The target is the catalytic subunit of molybdopterin synthase, an enzyme that helps build the molybdenum cofactor. The site addressed here spans helices, strands and adjoining loops, and the binder is a helical miniprotein of 93 residues.

Target sequence: MEEREDAPKDFIKLKSEKLSVGEVSELVVSPYCGAVSLFIGTTRNNFEGKKVIHLEYEAYTSMAETEMKKICRDVRQKWPSVKHIAVHHRLGVVPITEASVIIAVSSPHRAESLEAVMYCINTLKASVPIWKKEIYEDEYSWKENKECFWANSEK

Starting binder sequence: MSPREQQAARIQAFLDRLQAIPPSELRTDQDQRDYFQSAAFLKYFIRIALEDPPLVRLYSDEFEEVAKSLKHPKIREIMLRAAASIARALAAQ

The predicted pose of the binder on its target:
Amino acid sequence: MEEREDAPKDFIKLKSEKLSVGEVSELVVSPYCGAVSLFIGTTRNNFEGKKVIHLEYEAYTSMAETEMKKICRDVRQKWPSVKHIAVHHRLGVVPITEASVIIAVSSPHRAESLEAVMYCINTLKASVPIWKKEIYEDEYSWKENKECFWANSEK
Amino acid sequence: MSPREQQAARIQAFLDRLQAIPPSELRTDQDQRDYFQSAAFLKYFIRIALEDPPLVRLYSDEFEEVAKSLKHPKIREIMLRAAASIARALAAQ
Repeated sequence: MEEREDAPKDFIKLKSEKLSVGEVSELVVSPYCGAVSLFIGTTRNNFEGKKVIHLEYEAYTSMAETEMKKICRDVRQKWPSVKHIAVHHRLGVVPITEASVIIAVSSPHRAESLEAVMYCINTLKASVPIWKKEIYEDEYSWKENKECFWANSEK
Repeated sequence: MSPREQQAARIQAFLDRLQAIPPSELRTDQDQRDYFQSAAFLKYFIRIALEDPPLVRLYSDEFEEVAKSLKHPKIREIMLRAAASIARALAAQ
């Protein structure tokens, strides 16, 4: 048997450095795939009428990685033709416009990778133990708005 | 009455106690960090107790280490008791 040509792989990383769309997308490219679908979660300057200055993310890496691997297993059960999956999540400060998370999925055709990417981000927000603090511009609440909202609405 | 639901309910009781702490007792950045980290661990453990019980055993040591690292006395007490409750439940299996 020839070596396993481009066996399905999961690329999971939590890191404090700025995330790279180019790096993540290149991880999942395959000669057996005609589609790569991406989700990039970025920091907006607003939330519920408040001006956001930045986000800060924390996680316990081993627990977060375990849950992300479960997501990848679920994806492969739901979409058996999915080839590679990459999930990079940033920790620490994420400035306005920068990515907090990049998800890439490759598949032979676009429908599977698009559906799988949507499933990944929805499930990640619902079940992966990553929490964040949102820092707002309001002078009276600048320091007091250092809160993690993970447990409330973001699930 | 399933064992999963019983364990989740025991952990939920600790989350309820944590959430009953008045905001006036969570004034410093460290107090708030201790609170949110603890809430995140309790909510995660409630979820895995119901959905993937082997992970409770896998991560029970991390739970205990987090509990020991907390600086807020009331939060630390709640979380150490939660860690002990989890340990007792695992020993009974």

On the target, the helical part of the site includes Ser62, Met63, Thr66, Glu67, Lys70 and Ser127. Loops supply Tyr60 and Pro129, while strand residues include Glu58, Trp131, Lys133 and Trp142 through Glu144. The binder faces the site with its second and third helices and the loop between them.

All structures and binding effects described here are computed predictions, not laboratory measurements. Each candidate is made from, and compared with, the parent sequence, meaning the top-ranked design at that point.

## Candidate 1: A20Q/D52E/V66K

With A20Q/D52E/V66K, predicted affinity is lower. In the parent sequence, the binder's loop residue Asp52 forms a salt bridge with target Lys70, Val66 in helix 3 rests against target Tyr60, and Ala20 in helix 1 has no lasting contact. The mutant cannot be placed reliably on the target, so its contacts are unknown, and no single mutation can be blamed.

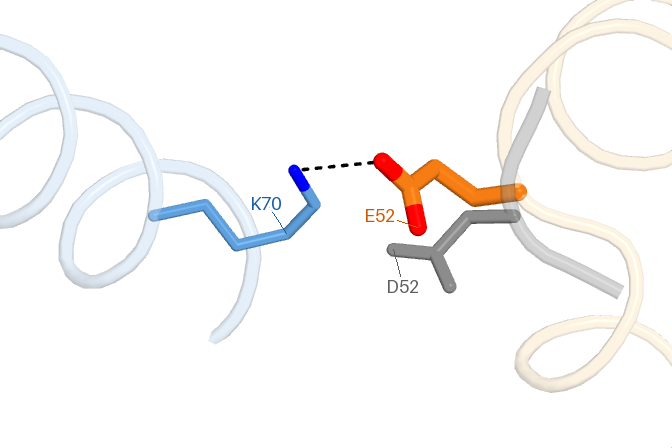
D52E near target Lys70, with the old side chain in gray, the new one in orange and the target in blue. These views use one predicted model apiece and draw its polar contacts as dashes; the text counts only contacts that most of the models share.

## Candidate 2: D52W

D52W is predicted to impair binding severely. Tryptophan puts a bulky, neutral ring in the binder's loop and cannot reproduce aspartate's salt bridge to target Lys70. Either the bulk or the missing charge could be responsible, but the modelled complex is too uncertain to say.

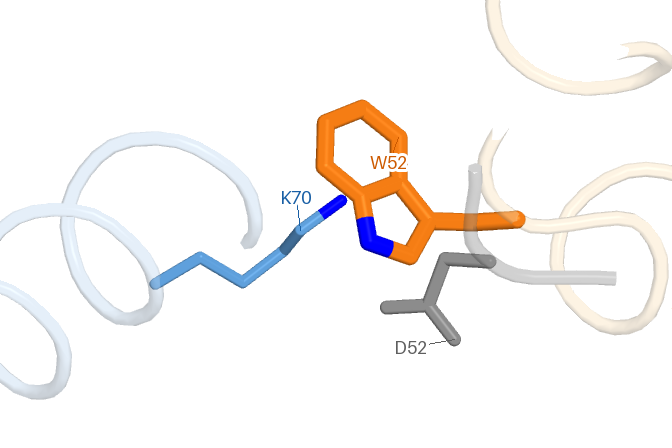
D52W beside target Lys70.

## Candidate 3: Y44I

Y44I brings a large predicted loss. Tyr44, in binder helix 2, lies against target Met63, Glu67 and Pro129 and hydrogen-bonds to that glutamate. No dependable arrangement emerges for the mutant, though a shorter, branched side chain with no hydroxyl probably cannot cover the same surface and cannot supply the same bond.

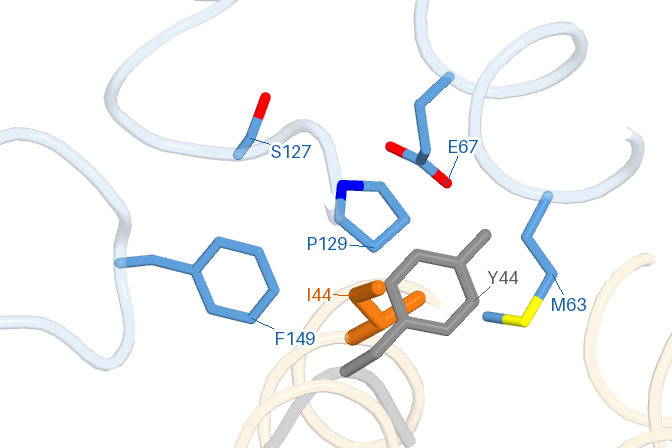
Y44I among target Met63, Glu67, Ser127, Pro129 and Phe149.

## Candidate 4: F36R/F45V/Y59F

F36R/F45V/Y59F leaves predicted binding about the same, and the parent sequence stays. In binder helix 2, Phe36 only grazes target Cys148, whereas Arg36 forms a salt bridge with target Glu58. Binder Phe45 brushes target Met63, a contact that valine does not keep up.

In helix 3, binder Phe59 retains tyrosine's packing against target Ser62, Met63 and Thr66 without its hydrogen bonds. The salt bridge from binder Asp29 to target Lys133 also disappears. Gains and losses may be cancelling.

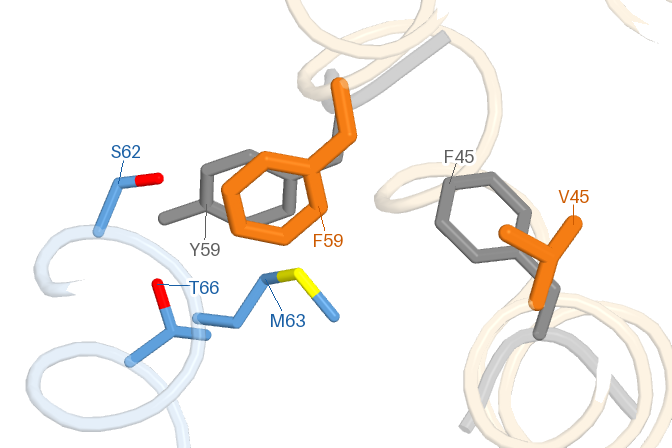
Y59F and F45V with target Ser62, Met63 and Thr66.

## Candidate 5: Y59F

Y59F alone is predicted to improve binding, and it enters the parent sequence. Removing the hydroxyl gives up hydrogen bonds to target Thr66 and the backbone of target Ser62, but the ring still sits against those residues and Met63. Elsewhere, binder Ala40 loses contact with target Trp131.

A hydroxyl must shed water to enter an interface, and the bonds it makes here may not repay that cost. The result also suggests that F36R and F45V, taken together, offset this benefit in the previous candidate.

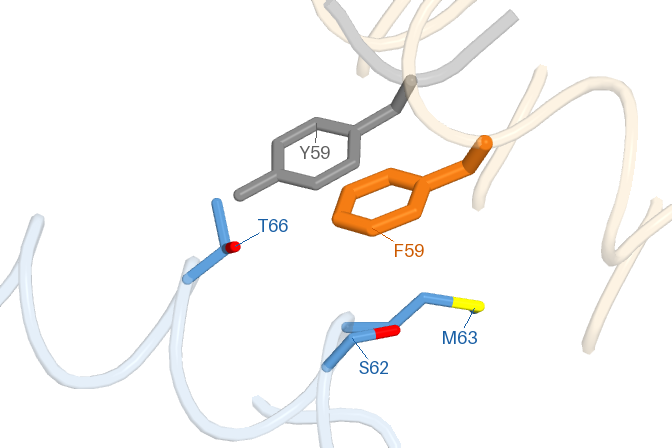
Y59F against target Ser62, Met63 and Thr66.

## Candidate 6: F36M/Q37A/A40T

With F36M/Q37A/A40T, the modelled interaction gets much stronger, and all three helix 2 mutations are carried forward. In the current parent sequence, binder Phe36 lies against target Trp131, Trp142, Lys143 and Glu144; methionine narrows this to Trp131. Binder Gln37 hydrogen-bonds to target Tyr60, while Ala37 bonds to it through the backbone and also touches target Trp131.

Binder Ala40 merely skims target Trp150, but Thr40 settles against target Pro129 and Trp131. Binder Arg33 also gains packing against target Glu58. The new side chains converge on the target's Trp131, so a closer fit around that ring is a plausible explanation, although their individual shares cannot be separated.

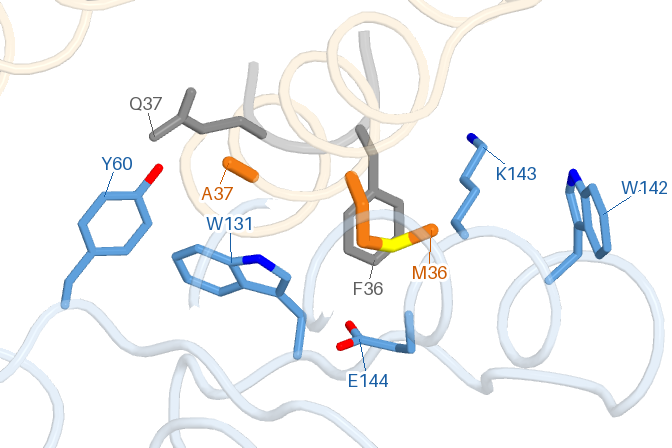
F36M and Q37A with target Tyr60, Trp131, Trp142, Lys143 and Glu144.

## Candidate 7: T40F

Predicted affinity is far lower with T40F. Where threonine fits against target Pro129 and Trp131, phenylalanine meets target Tyr60, Trp131 and Trp150, and the whole binder shifts.

Binder Lys43 now reaches target Trp150, but binder Asp29 loses its salt bridge to target Lys133, and binder Ala37 parts from target Trp131. Binder Arg33 stops packing against target Glu58 and approaches the similarly charged Lys133. The ring appears too large to fit without disturbing its neighbours.

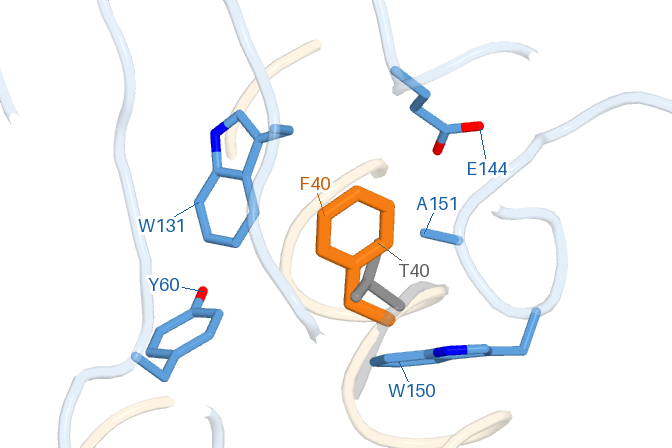
T40F, with the old binder laid onto the new pose, near target Tyr60, Trp131 and Trp150.

## Candidate 8: Y44H

Y44H makes predicted binding much weaker. Histidine still touches target Met63, Glu67 and Pro129, but it hydrogen-bonds to the backbone of target Ser127 instead of to Glu67. Binder Arg47 loses its own bond to that backbone, and binder Asp52 loses its salt bridge to target Lys70. Together with Y44I, this suggests that the position needs tyrosine's combination of a broad ring and a far-reaching hydroxyl.

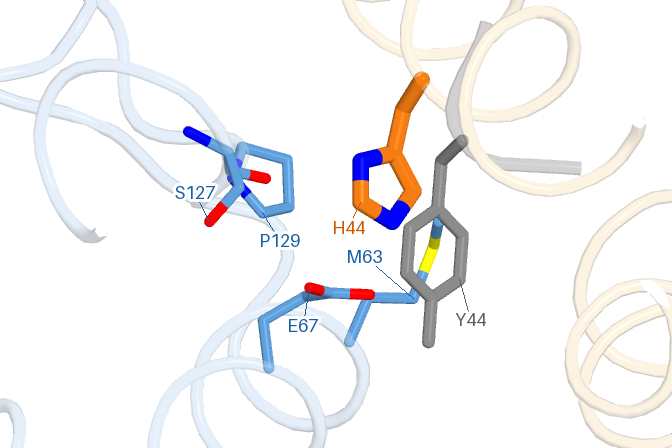
Y44H with target Met63, Glu67, Ser127 and Pro129.

## Candidate 9: F59S

F59S produces a large predicted loss. The binder's phenylalanine covers target Ser62, Met63 and Thr66, whereas serine makes no persistent contact. Nearby, binder Leu55 moves from target Thr66 to Lys70. Binder Glu51 replaces Asp52 as that lysine's salt-bridge partner and comes close to the negative charge of target Glu67. The ring probably helps seat helix 3 and the preceding loop.

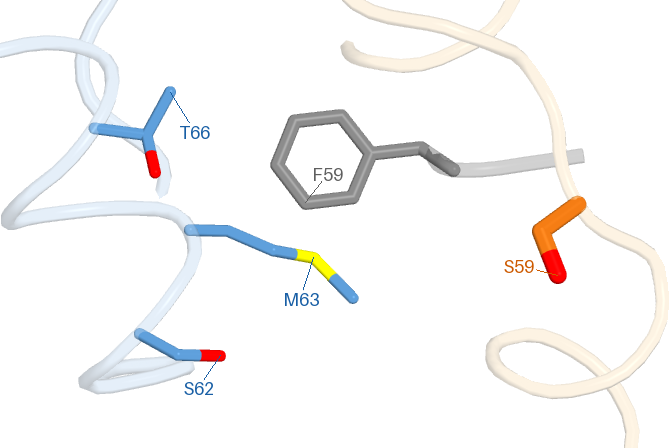
F59S opposite target Ser62, Met63 and Thr66.

## Candidate 10: F59N

The modelled interaction gets far weaker with F59N. Asparagine is larger than serine, yet it too leaves the ring's contacts with target Ser62, Met63 and Thr66 unfilled, and binder Glu51, Asp52 and Leu55 change partners in the same way. With phenylalanine ahead of tyrosine and far ahead of both small polar residues, this patch seems to suit a large nonpolar face.

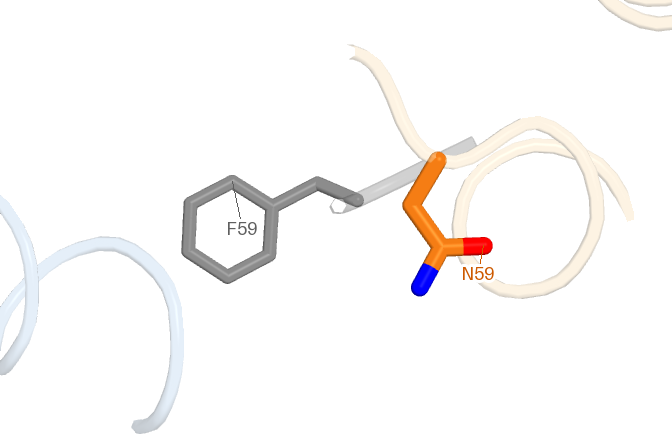
F59N, with the old binder laid onto the new pose and no target residue close enough to draw.

## Candidate 11: R33K/R47E/F59S

R33K/R47E/F59S is predicted to impair binding greatly. In the parent sequence, binder Arg33 lies along target Glu58 and forms a salt bridge with it. Binder Arg47, also in helix 2, pairs with target Glu67 near the like charge of Lys70, and it touches target Ser127 and hydrogen-bonds to its backbone.

The mutant has no trustworthy placement from which to read new contacts. Since F59S is very costly by itself, this candidate says little about either arginine.

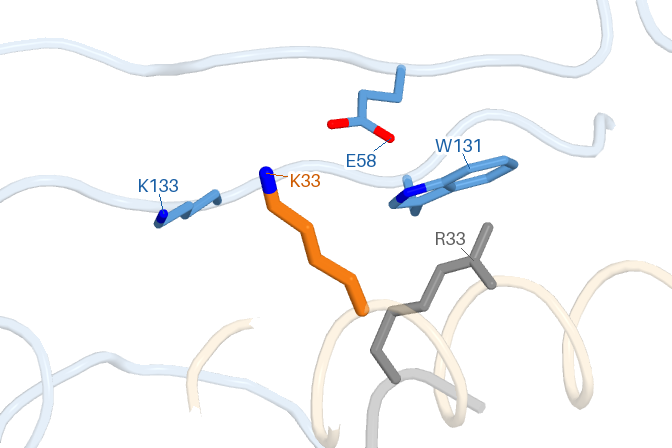
R33K near target Glu58, Trp131 and Lys133.

## Candidate 12: M36W

Predicted affinity is lower with M36W. The binder's methionine leans on target Trp131. Tryptophan instead lies along target Trp142, Lys143 and Glu144, hydrogen-bonding to the Trp142 backbone. These contacts apparently do not make up for a flexible side chain fitted against the target's Trp131.

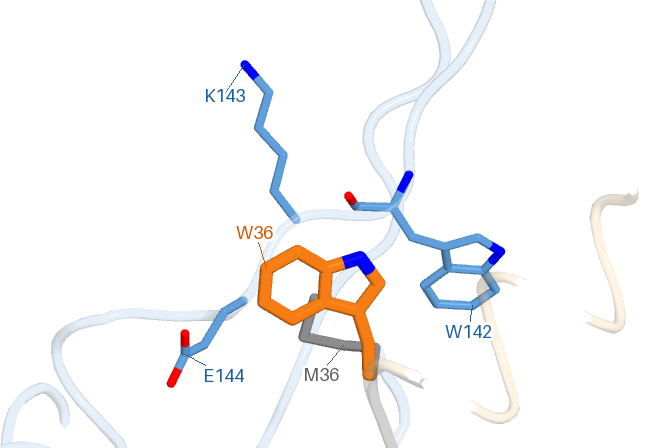
M36W, with the old binder laid onto the new pose, beside target Trp142, Lys143 and Glu144.

## Candidate 13: M36R

M36R leads to a large predicted loss. Arginine keeps methionine's contact with target Trp131, adds packing against target Trp142 and Glu144, hydrogen-bonds to the former's backbone and forms a salt bridge with the latter.

Those local contacts do not explain the result, and the cost may lie nearby. Binder Ala37 leaves target Trp131, while binder Arg33 loses its packing against target Glu58 and nears the positive charge of target Lys133. The same disturbances accompany T40F, a reason to look beyond the mutated residue when judging a change.

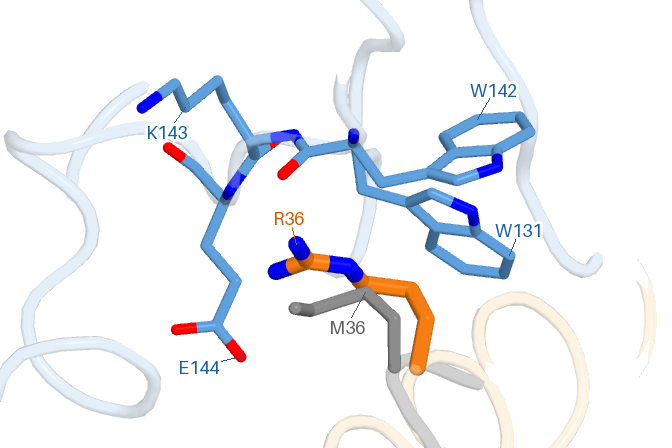
M36R, with the old binder laid onto the new pose, among target Trp131, Trp142, Lys143 and Glu144.

## Candidate 14: V66A

Predicted affinity is essentially unchanged by V66A, and the parent sequence keeps valine. Binder Val66 rests against target Tyr60, which alanine hardly reaches. That contact from helix 3 seems to contribute little, perhaps because helix 2 also engages the same ring.

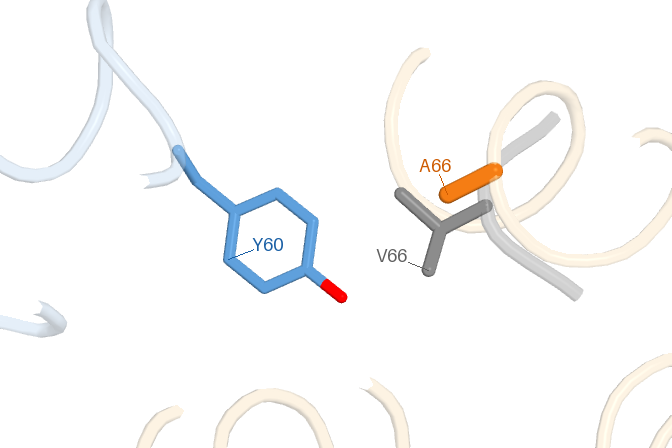
V66A next to target Tyr60.

## Candidate 15: R47V

With R47V, predicted binding is much weaker. Valine has no stable contact with the target, giving up arginine's salt bridge to target Glu67 and its packing and backbone hydrogen bond at target Ser127. Those interactions appear to outweigh any repulsion between the arginine and target Lys70.

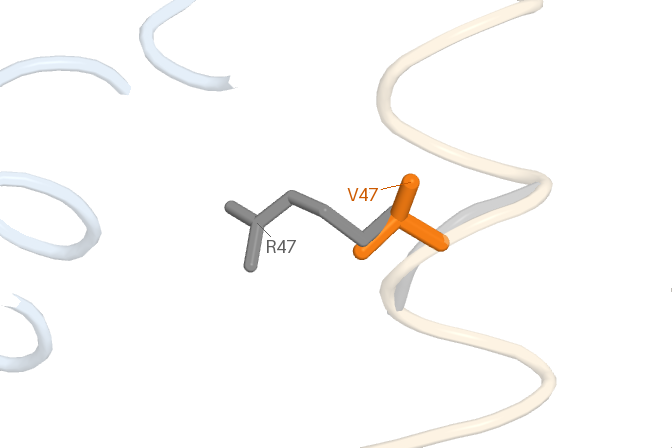
R47V, with the old binder laid onto the new pose and no target residue near enough to show.

## Candidate 16: R33E/F41A/L55R

R33E/F41A/L55R lowers predicted affinity sharply. At binder position 33, a salt bridge with target Glu58 becomes a meeting of negative charges. Binder Phe41, in helix 2, touches target Tyr60 and Met63, but alanine reaches only Tyr60, which binder Thr40 now contacts too.

In helix 3, binder Arg55 keeps leucine's contact with target Thr66, adds one with Lys70 and pairs with Glu67, but sits near the target's positive Arg73. Target Lys70, meanwhile, loses its salt bridge with binder Asp52 and is no longer close to binder Arg47. Repulsion and lost packing are both plausible causes, though no mutation is isolated.

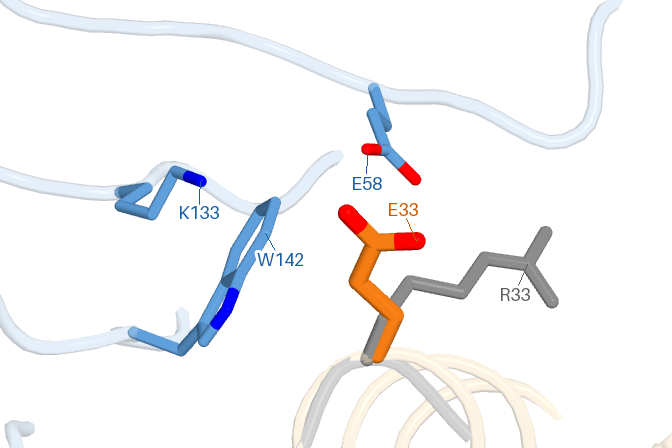
R33E, with the old binder laid onto the new pose, near target Glu58, Lys133 and Trp142.

## Candidate 17: F41L

F41L brings a large predicted gain and joins the parent sequence. Leucine touches the same target residues as phenylalanine, Tyr60 and Met63, while neighbouring binder Thr40 gains contact with Tyr60. So modest a change in contacts does not fully explain the size of the effect. Leucine may let helix 2 settle more snugly while still reaching the target's Met63, which alanine misses in the previous candidate.

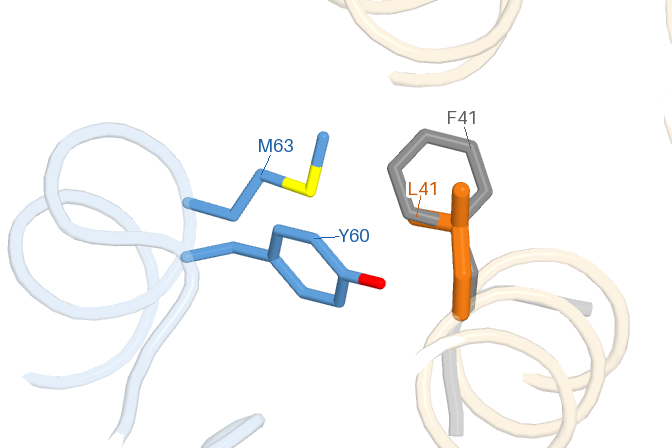
F41L against target Tyr60 and Met63.

## What the predictions favor

Candidate 17 is the best design overall. It carries F36M/Q37A/A40T/F41L/Y59F, and its predicted binding is far stronger than that of the starting design, with a confidently modelled interface.

Final binder sequence: MSPREQQAARIQAFLDRLQAIPPSELRTDQDQRDYMASATLLKYFIRIALEDPPLVRLFSDEFEEVAKSLKHPKIREIMLRAAASIARALAAQ

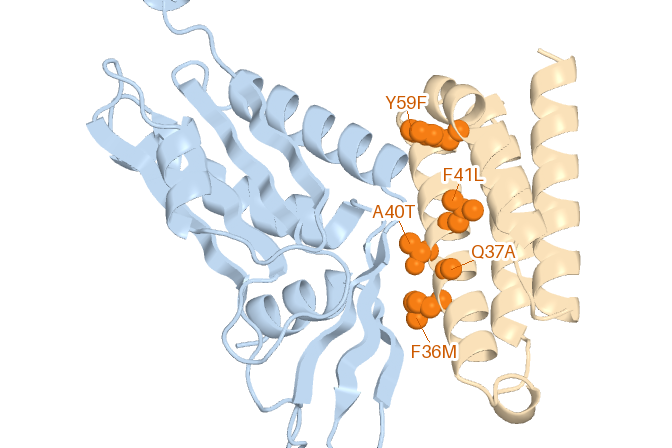
The whole final complex, with the target in pale blue, the binder in pale orange and side chains that differ from the start as orange spheres.

The predictions favor a largely nonpolar centre built from side chains of the appropriate size. On the binder, that means Leu41 against target Tyr60 and Met63, Phe59 across target Ser62, Met63 and Thr66, and Tyr44 spanning target Met63 and Pro129 while bonding to Glu67. Binder Met36, Ala37 and Thr40 are favored as a group around target Trp131, whereas binder position 66 accepts either valine or alanine.

Around this centre, the models prefer a long, positive arginine to valine at binder position 47, although in the final complex it retains only its packing against target Ser127. The best design also keeps salt bridges from binder Asp29, Arg33 and Asp52 to target Lys133, Glu58 and Lys70, respectively. Of these three binder positions, only 52 is tested alone.

The binder changes to avoid, by these predictions, are a bulky ring at 40 or 52, tryptophan or arginine at 36, isoleucine or histidine at 44, and small polar residues at 59. An extra hydrogen bond or salt bridge is not expected to help if it comes at the expense of close packing against this target.